Mutations in a minibinder designed against transcriptional coactivator p15

The target was activated RNA polymerase II transcriptional coactivator p15 from Thoracicalcarea, possibly a single domain of the protein.

Target sequence: MSLKAGPVKKSRPSAKAEAKGDSGGGATSCEVVNGEPTWTIAPKRFVKIRKFKGKTYVDIREYWNDDKGDLKPGKKGISMSMEQWDMFTQIIPEISKRL

Starting binder sequence: GNPYPLTIFFYPAKSSKEMLAMQREFLEDYKGKKIADVDVEKEKDQVSIEVTFESGQRIGLGFEYPDPDLTKEEIKKATIEILNQ

Predicted structure:
């Protein structure tokens, strides 16, 4: 995979300015992987902001290493539309109270 | 209306050959379903394939921008052929 077929045209607008988390101490930091903001929530489990046909999704998915050692996305996971994400975030406080 | 959320698989394929191989893998569970529509878009960063079945179920395949050797029509034909196997 190549991010460099030209300066950062793999990401949307402001490609190089997209959600770049870094700083050393943040409890929630993201990496930009192939122009996509990515958070690690467990080994080989990532949350990514991705686009499909011009729409934005939050993708939560397990990854697996293939025979060559390359990470590949697994079939198990979910892509939430912005509407689903908005709804999900609204229920998080209640979920947290019941844990 | 379509009551199903769009199920999407994203994959960083680096060639059209790898994209086609992964189409076969991801579509395996959908073989035999009656196809209502296949929509293919080639974008700067992604090849997007959306299949809508007659049930209303939808699946999307978002591939990192693969080799341009395949046209949208060729990709669509391959998708249909895989699903009809």
């Amino acid at each position: 995979m190549s991010l460099k077929a030209g300066p950062v045209k793999k990401s949307r607008p402001s490609a190089k300015a997209e959600a770049k988390g870094d700083s050393g101490g943040g409890a929630t930091s993201c990496e930009v992987v192939n122009g996509e903001p990515t958070w690690t929530i467990a080994p080989k489990r990532f949350v990514k902001i991705r686009k499909f046909k011009g729409k934005t999704y939050v993708d939560i998915r397990e990854y697996w290493n293939d025979d060559k050692g390359d990470l590949k996305p697994g079939k198990k996971g979910i892509s939430m539309s912005m509407e689903q994400w908005d709804m999900f975030t609204q229920i998080i406080p209640e979920i947290s109270k019941r844990l | 209306g379509n009551p199903y959320p769009l199920t999407i698989f994203f994959y960083p394929a680096k060639s059209s050959k790898e994209m086609l191989a992964m189409q076969r893998e991801f579509l395996e569970d959908y073989k035999g379903k009656k196809i209502a529509d296949v929509d293919v878009e080639k974008e700067k960063d992604q090849v997007s394939i959306e299949v809508t079945f007659e049930s209303g179920q939808r699946i999307g395949l978002g591939f990192e921008y693969p080799d341009p050797d395949l046209t949208k029509e060729e990709i669509k034909k391959a998708t249909i052929e895989i699903l009809n196997q």

Every structure and effect described here was predicted by computation, and none rests on a binding measurement.

Step 1 introduced L6F, E50Q and G62D into the starting binder, and the combination was computed to be strongly unfavorable. No reliable bound arrangement emerged. In the starting design, binder Leu6 and Glu50 both lay against target Phe52, and Glu50 also formed a salt bridge with target Lys53. Glutamine cannot supply that charge, while aspartate in place of binder Gly62 would put a carboxylate near the Phe52 ring. Either might have been costly, but the effects could not be separated. The starting sequence remained the working design.

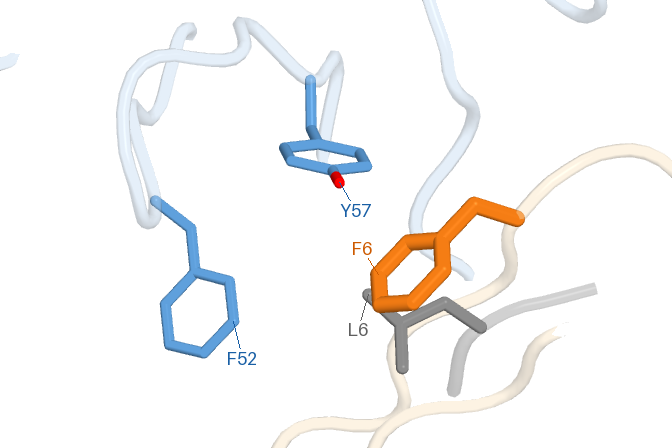
L6F beside target Phe52 and Tyr57, with the old side chain in gray, the new one in orange and target residues in blue. These views use one predicted model apiece and draw its polar contacts as dashes; the description keeps to bonds found in a majority of the models.

Step 2, comprising F10W and D39E, was predicted to boost binding. In the binder's first strand, Phe10 had rested on target Arg50, Lys51, Phe52 and Asp59. Trp10 packed against Arg50, Phe52 and Asp59, extended to Tyr57 and Ser79, and hydrogen-bonded to the Lys51 backbone. The larger indole, with its NH donor, plausibly suited this mixed aromatic and polar surface. Binder Glu39 kept the salt bridge that Asp39 had made with target Lys53, and binder Glu25 gained one with target Lys75. The contacts pointed toward tryptophan as the main contributor, although it was not tested alone. Both mutations entered the working design.

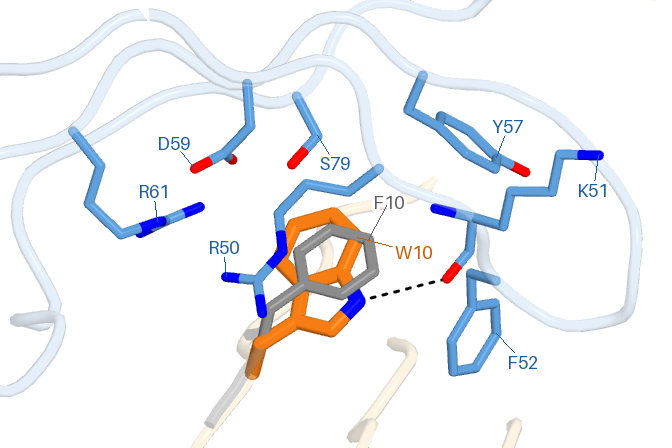
F10W among target Arg50, Lys51, Phe52, Tyr57, Asp59, Arg61 and Ser79.

In step 3, L6R, F9N, F26S and E50Q together were predicted to diminish binding sharply, leaving no credible model of the complex. Binder Phe9 and Phe26 had both packed on target Lys75, whose long aliphatic stem offers a surface for aromatic rings. Small polar residues would cover it poorly. Arginine also replaced the leucine on target Phe52, and the charge facing target Lys53 was again removed. The variant was discarded.

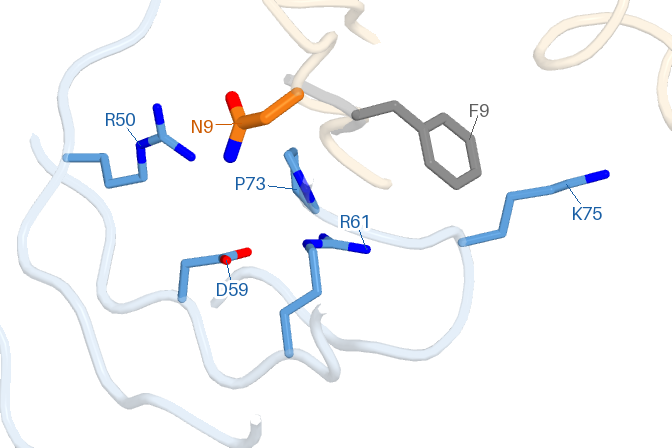
F9N overlaid on the earlier design's pose, with target Arg50, Asp59, Arg61, Pro73 and Lys75.

The mutations of step 4 were L6F, S48V, L61F and G62S, a set computed to be favorable. All lay near target Phe52. Binder Phe6 preserved the contact made by leucine, Val48 gave Phe52 and Lys53 a more hydrophobic partner than serine, and Ser62 packed on a ring that glycine had only grazed. Binder Phe61 remained as marginal as Leu61. Elsewhere, binder Trp10 came to rest on target Lys51 and binder Pro12 gained a backbone hydrogen bond to target Lys72. The Ile8 contact with target Ser79, the Glu25 bridge to target Lys75 and the Gln46 hydrogen bond to the target Lys51 backbone were lost. Fuller enclosure of Phe52 may have outweighed these losses. The whole set was retained, and its inclusion of L6F suggested that the other mutations had caused the trouble in step 1.

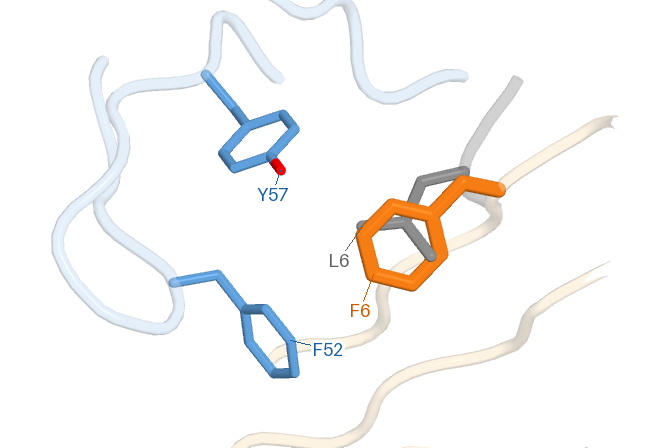
L6F next to target Phe52 and Tyr57.

A predicted boost in binding followed Y11M, F26Y and I59V in step 5. Phe26, on the binder's first helix, had contacted only target Lys75. Tyr26 kept that contact, added packing on Pro73, and formed hydrogen bonds to target Trp64 and the Pro73 backbone, suggesting that its hydroxyl helped anchor the helix. Binder Met11 retained the Pro73 contact of Tyr11 but not the one with Lys72, on which binder Met22 now packed. Binder Pro12 lost its contacts with both residues, and binder position 59 had no persistent target contact before or after. These mutations were carried forward together.

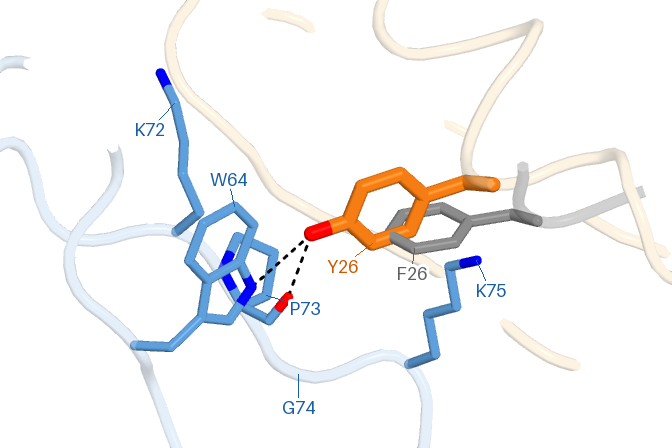
F26Y with target Trp64, Lys72, Pro73, Gly74 and Lys75.

Step 6 paired I49F with E64Q and was computed to be unfavorable. Binder position 49 only brushed target Phe52 with either side chain. Gln64 removed the like-charge pairing between binder Glu64 and target Glu36 but formed no lasting contact of its own, and binder Val48 lost its packing on target Lys53. The bulkier Phe49 may have disturbed its strand, though the contacts explained the result only in part. The working design was unchanged.

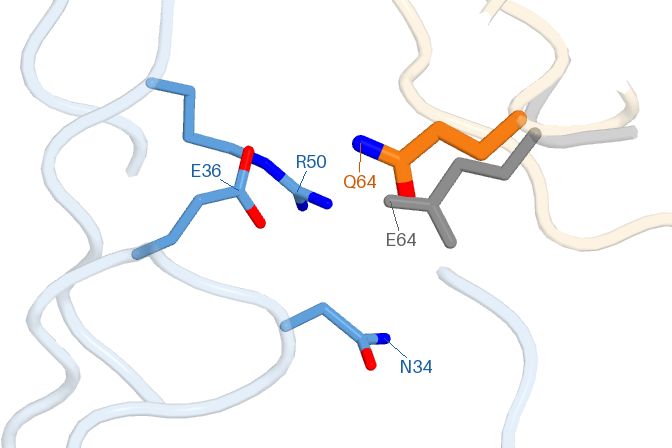
E64Q near target Asn34, Glu36 and Arg50.

For step 7, M22N and Q57E were predicted to boost binding. Binder Met22 had packed on target Lys72, whereas Asn22 hydrogen-bonded to it. Binder Glu25 replaced Glu18 as the salt-bridge partner of that lysine, and Tyr26 packed against it while losing the hydrogen bond to target Trp64. Binder Glu50 also regained contact with target Phe52. A short polar residue at position 22 may have let the helix settle more closely around Lys72. Neither Gln57 nor Glu57 of the binder engaged the target consistently, although added negative charge might suit so lysine-rich a partner. Both mutations were kept.

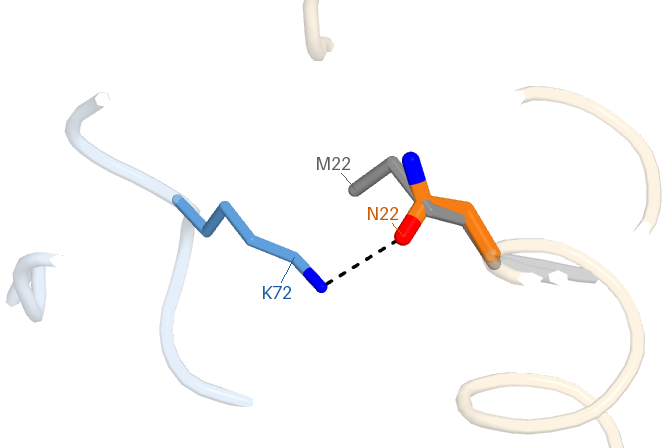
M22N and target Lys72.

Y26L with E64N, tried in step 8, was computed to be highly unfavorable. Binder Leu26 touched only target Lys75, giving up the tyrosine's packing on Lys72 and Pro73 and its hydrogen bond to the Pro73 backbone. Leucine has neither the reach nor the hydroxyl of tyrosine, which offered a likely explanation. Binder Asn64 escaped the like charge of target Glu36 but gained no steady partner. Neither mutation was adopted.

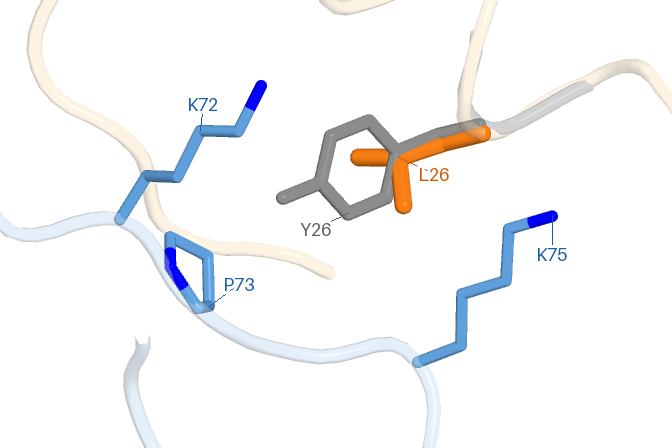
Y26L alongside target Lys72, Pro73 and Lys75.

Step 9 combined E50Q and F61Y, which were predicted to diminish binding greatly. The binder could not be placed with confidence. Its Glu50 had packed on target Phe52 and Lys53 and formed a salt bridge with the latter, whereas its Phe61 had scarcely reached Phe52. E50Q was also common to steps 1 and 3, implicating the lost charge, although the new hydroxyl at position 61 could have disturbed the binder's own packing. The pair was rejected.

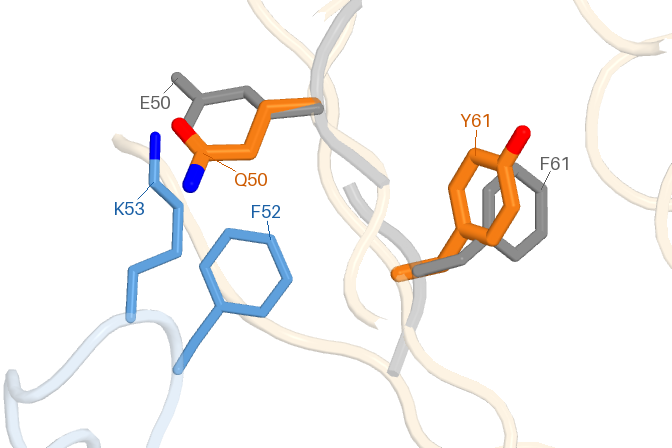
E50Q and F61Y superimposed on the earlier design's pose, with target Phe52 and Lys53.

In step 10, F9I and G60L were computed to be very unfavorable, and no dependable complex was obtained. Isoleucine removed the flat ring that binder Phe9 had presented to target Lys75. Binder Gly60 had been just within reach of target Phe52, so a leucine there may have crowded the space that the target ring occupied. The working design stayed as it was.

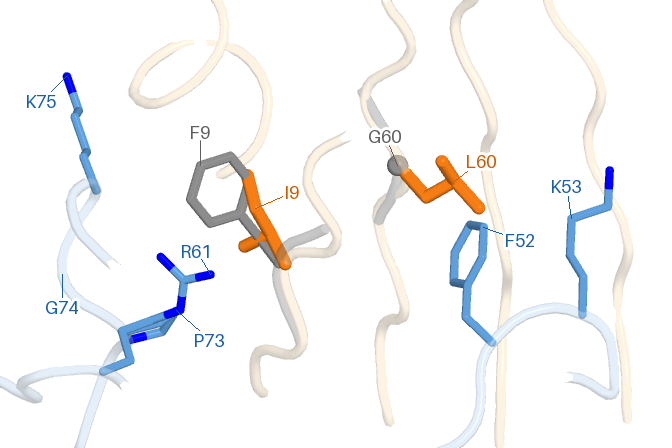
F9I and G60L overlaid on the earlier design's pose, with target Phe52, Lys53, Arg61, Pro73, Gly74 and Lys75.

Step 11 tested F6W and Y26F, with a large predicted drop in binding. The binder shifted on the target. Its Trp6 lost the packing that Phe6 had made on target Phe52 and merely skimmed Ser79, as though the indole were too large for the site. Binder Phe26 lay on target Lys72, Gly74 and Lys75 but lacked both the packing and the hydrogen bond at Pro73. Since earlier working designs had tolerated Phe26, the missing hydroxyl may have been only part of the cost. Both mutations were dropped.

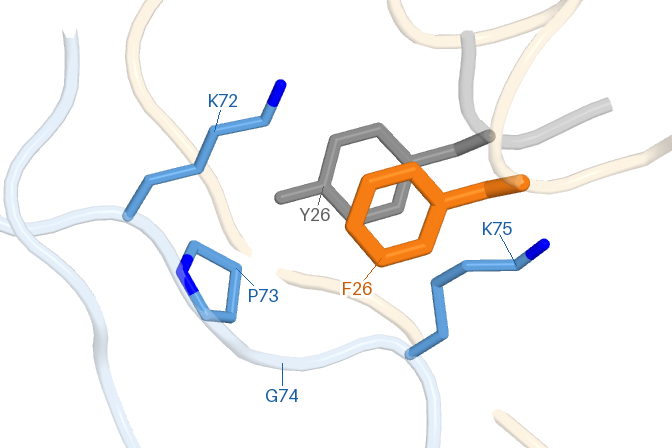
Y26F with target Lys72, Pro73, Gly74 and Lys75.

The F6I, M11W, E18Y and G60L variant of step 12 was computed to be markedly unfavorable and had no trustworthy bound model. It removed the binder's Phe6 ring from target Phe52, put a bulky indole where Met11 had met target Pro73, and replaced Glu18, which by then had no stable target contact. The recurrence of G60L from step 10 was consistent with a need for space at that position, without proving it. The variant was set aside.

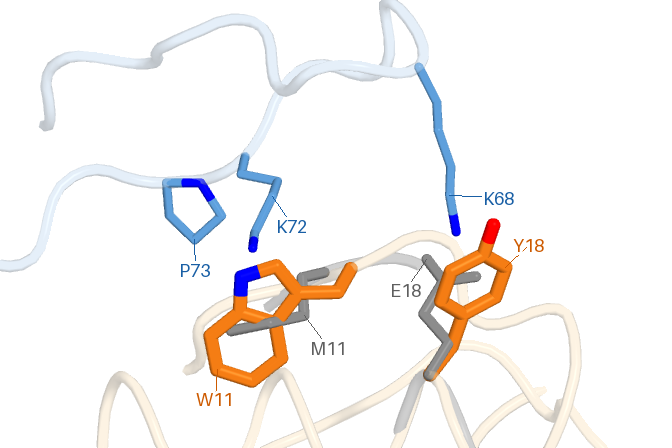
M11W and E18Y placed on the earlier design's pose, with target Lys68, Lys72 and Pro73.

Step 13 brought together I8V, Y26H, E28F and E64Y and was predicted to diminish binding severely. No convincing complex was modelled. Binder Ile8 had packed on target Phe52 and Tyr57 while its backbone hydrogen-bonded to target Arg61. Valine could keep the backbone bond but would offer less hydrophobic surface. Histidine shortened the reach of binder position 26 toward target Pro73, E28F removed a salt bridge with target Lys75, and E64Y put a large ring near target Glu36. Blame could not be apportioned, and none of these mutations was kept.

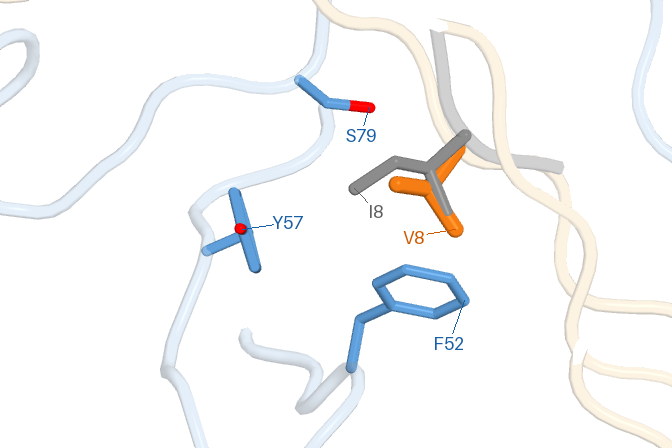
I8V near target Phe52, Tyr57 and Ser79.

Y26M and S62T, in step 14, were computed to be strongly unfavorable. Binder Met26 packed on target Gly74 and Lys75 but lost Lys72 and Pro73, including the backbone hydrogen bond. Binder Thr62, although larger than serine, made only glancing contact with target Phe52, perhaps because its branched side chain fitted poorly. Contacts thus thinned at both sites, and the working design was retained.

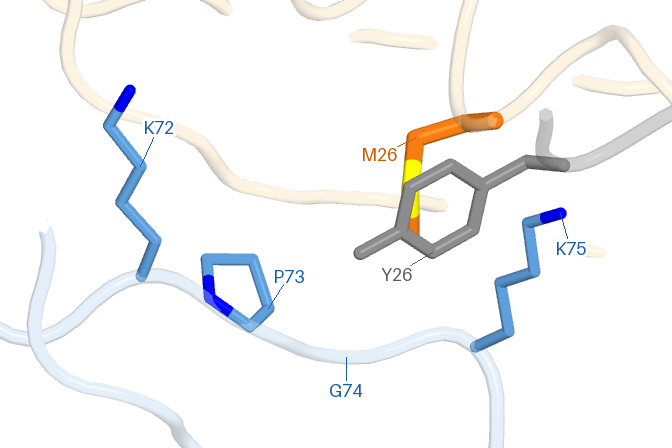
Y26M beside target Lys72, Pro73, Gly74 and Lys75.

Step 15 consisted of F6Y, I8V and W10D, for which binding was predicted to diminish steeply. No reliable placement was found. All of these binder positions had packed on target Phe52 from the first strand. W10D was the most drastic mutation, removing the indole's broad packing and its hydrogen bond to the target Lys51 backbone while bringing negative charge near target Asp59. The added hydroxyl at position 6 and the smaller residue at position 8 could not be judged separately. The set was not carried forward.

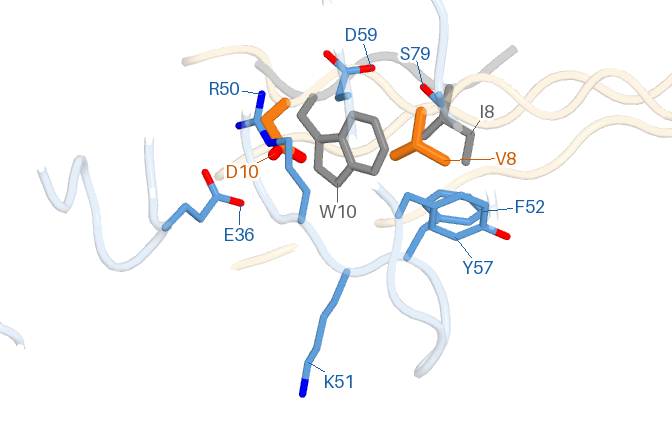
W10D and I8V superimposed on the earlier design's pose, with target Glu36, Arg50, Lys51, Phe52, Tyr57, Asp59 and Ser79.

In step 16, Y26E plus S62P was computed to be highly unfavorable, and the bound arrangement became uncertain. Glutamate might complement target Lys72 and Lys75 in charge, but it could not reproduce the ring packing of binder Tyr26. Proline, lacking a backbone NH, may have disrupted the strand that held binder Ser62 against target Phe52. The pair was discarded.

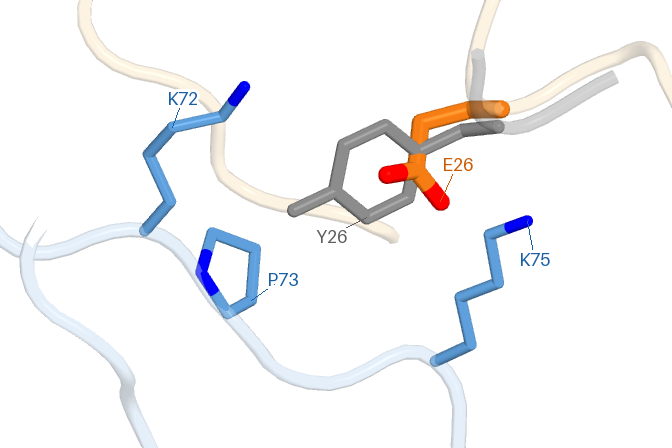
Y26E overlaid on the earlier design's pose, with target Lys72, Pro73 and Lys75.

W10E and E18Q were introduced in step 17 and were predicted to diminish binding greatly, again without a credible complex. Binder Glu18 had no steady target partner, so loss of the extensive Trp10 contacts was the likelier cause. As in step 15, an acidic residue appeared to be a poor substitute for the indole despite the nearby target Arg50. The working design did not change.

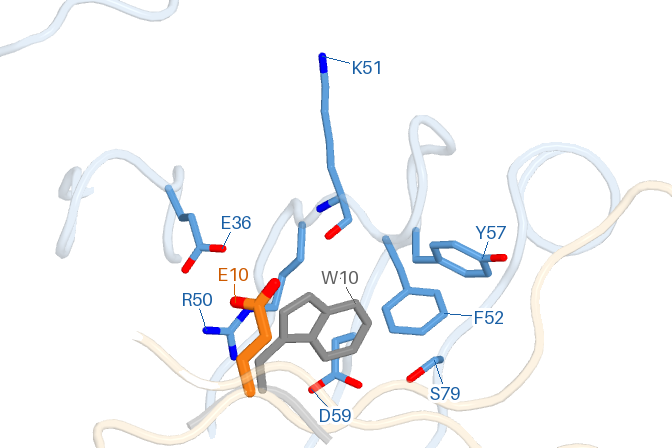
W10E placed on the earlier design's pose, with target Glu36, Arg50, Lys51, Phe52, Tyr57, Asp59 and Ser79.

Step 18, with F9Q, W10R and S62F, was computed to be very unfavorable and yielded no confident model. The binder lost the ring on target Lys75 and the indole spanning target Arg50 to Ser79, while a bulky phenylalanine replaced its small serine beside target Phe52. Variants with either charge at position 10 had now fared badly, suggesting that aromatic surface mattered more there than ion pairing. These mutations were rejected.

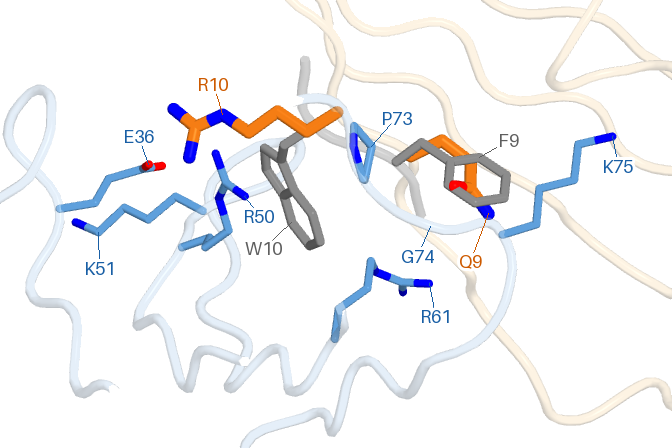
W10R and F9Q superimposed on the earlier design's pose, with target Glu36, Arg50, Lys51, Arg61, Pro73, Gly74 and Lys75.

The best design overall was that of step 7, carrying L6F, F10W, Y11M, M22N, F26Y, D39E, S48V, Q57E, I59V, L61F and G62S. It had a confidently modelled interface and was predicted to bind far better than the starting design.

Final binder sequence: GNPYPFTIFWMPAKSSKEMLANQREYLEDYKGKKIADVEVEKEKDQVVIEVTFESGERVGFSFEYPDPDLTKEEIKKATIEILNQ

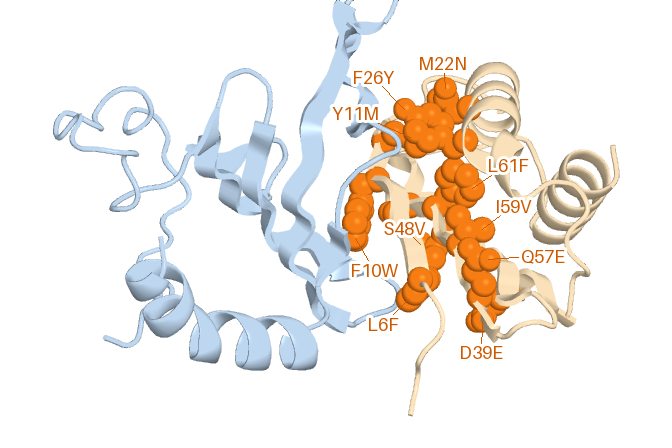
The whole final complex, with the target in pale blue, the binder in pale orange and side chains that differ from the start as orange spheres.

The predictions favored a binder that enclosed target Phe52, with phenylalanine at position 6, isoleucine at 8, valine at 48 and a small serine at 62. They favored tryptophan at binder position 10, spanning the neighboring target strands and hydrogen-bonding to the Lys51 backbone. Along target Lys72 to Lys75, they favored binder Tyr26 for both packing and a hydrogen bond to the Pro73 backbone, supported by Phe9, Met11 and a polar Asn22. Acidic binder residues complemented the surrounding target charges, with Glu39 and Glu50 at Lys53, Glu25 at Lys72 and Glu28 at Lys75, while binder Lys14 paired with target Asp70.

Because mutations always came in groups, these preferences remained inferences. The predictions argued against neutralizing binder Glu50, placing a charge at position 10, replacing Tyr26 or Phe9, putting tryptophan at 6 or leucine at 60, and using bulky, branched, acidic or proline residues at 62. No variant that removed the like charge of binder Glu64 near target Glu36 showed a predicted benefit.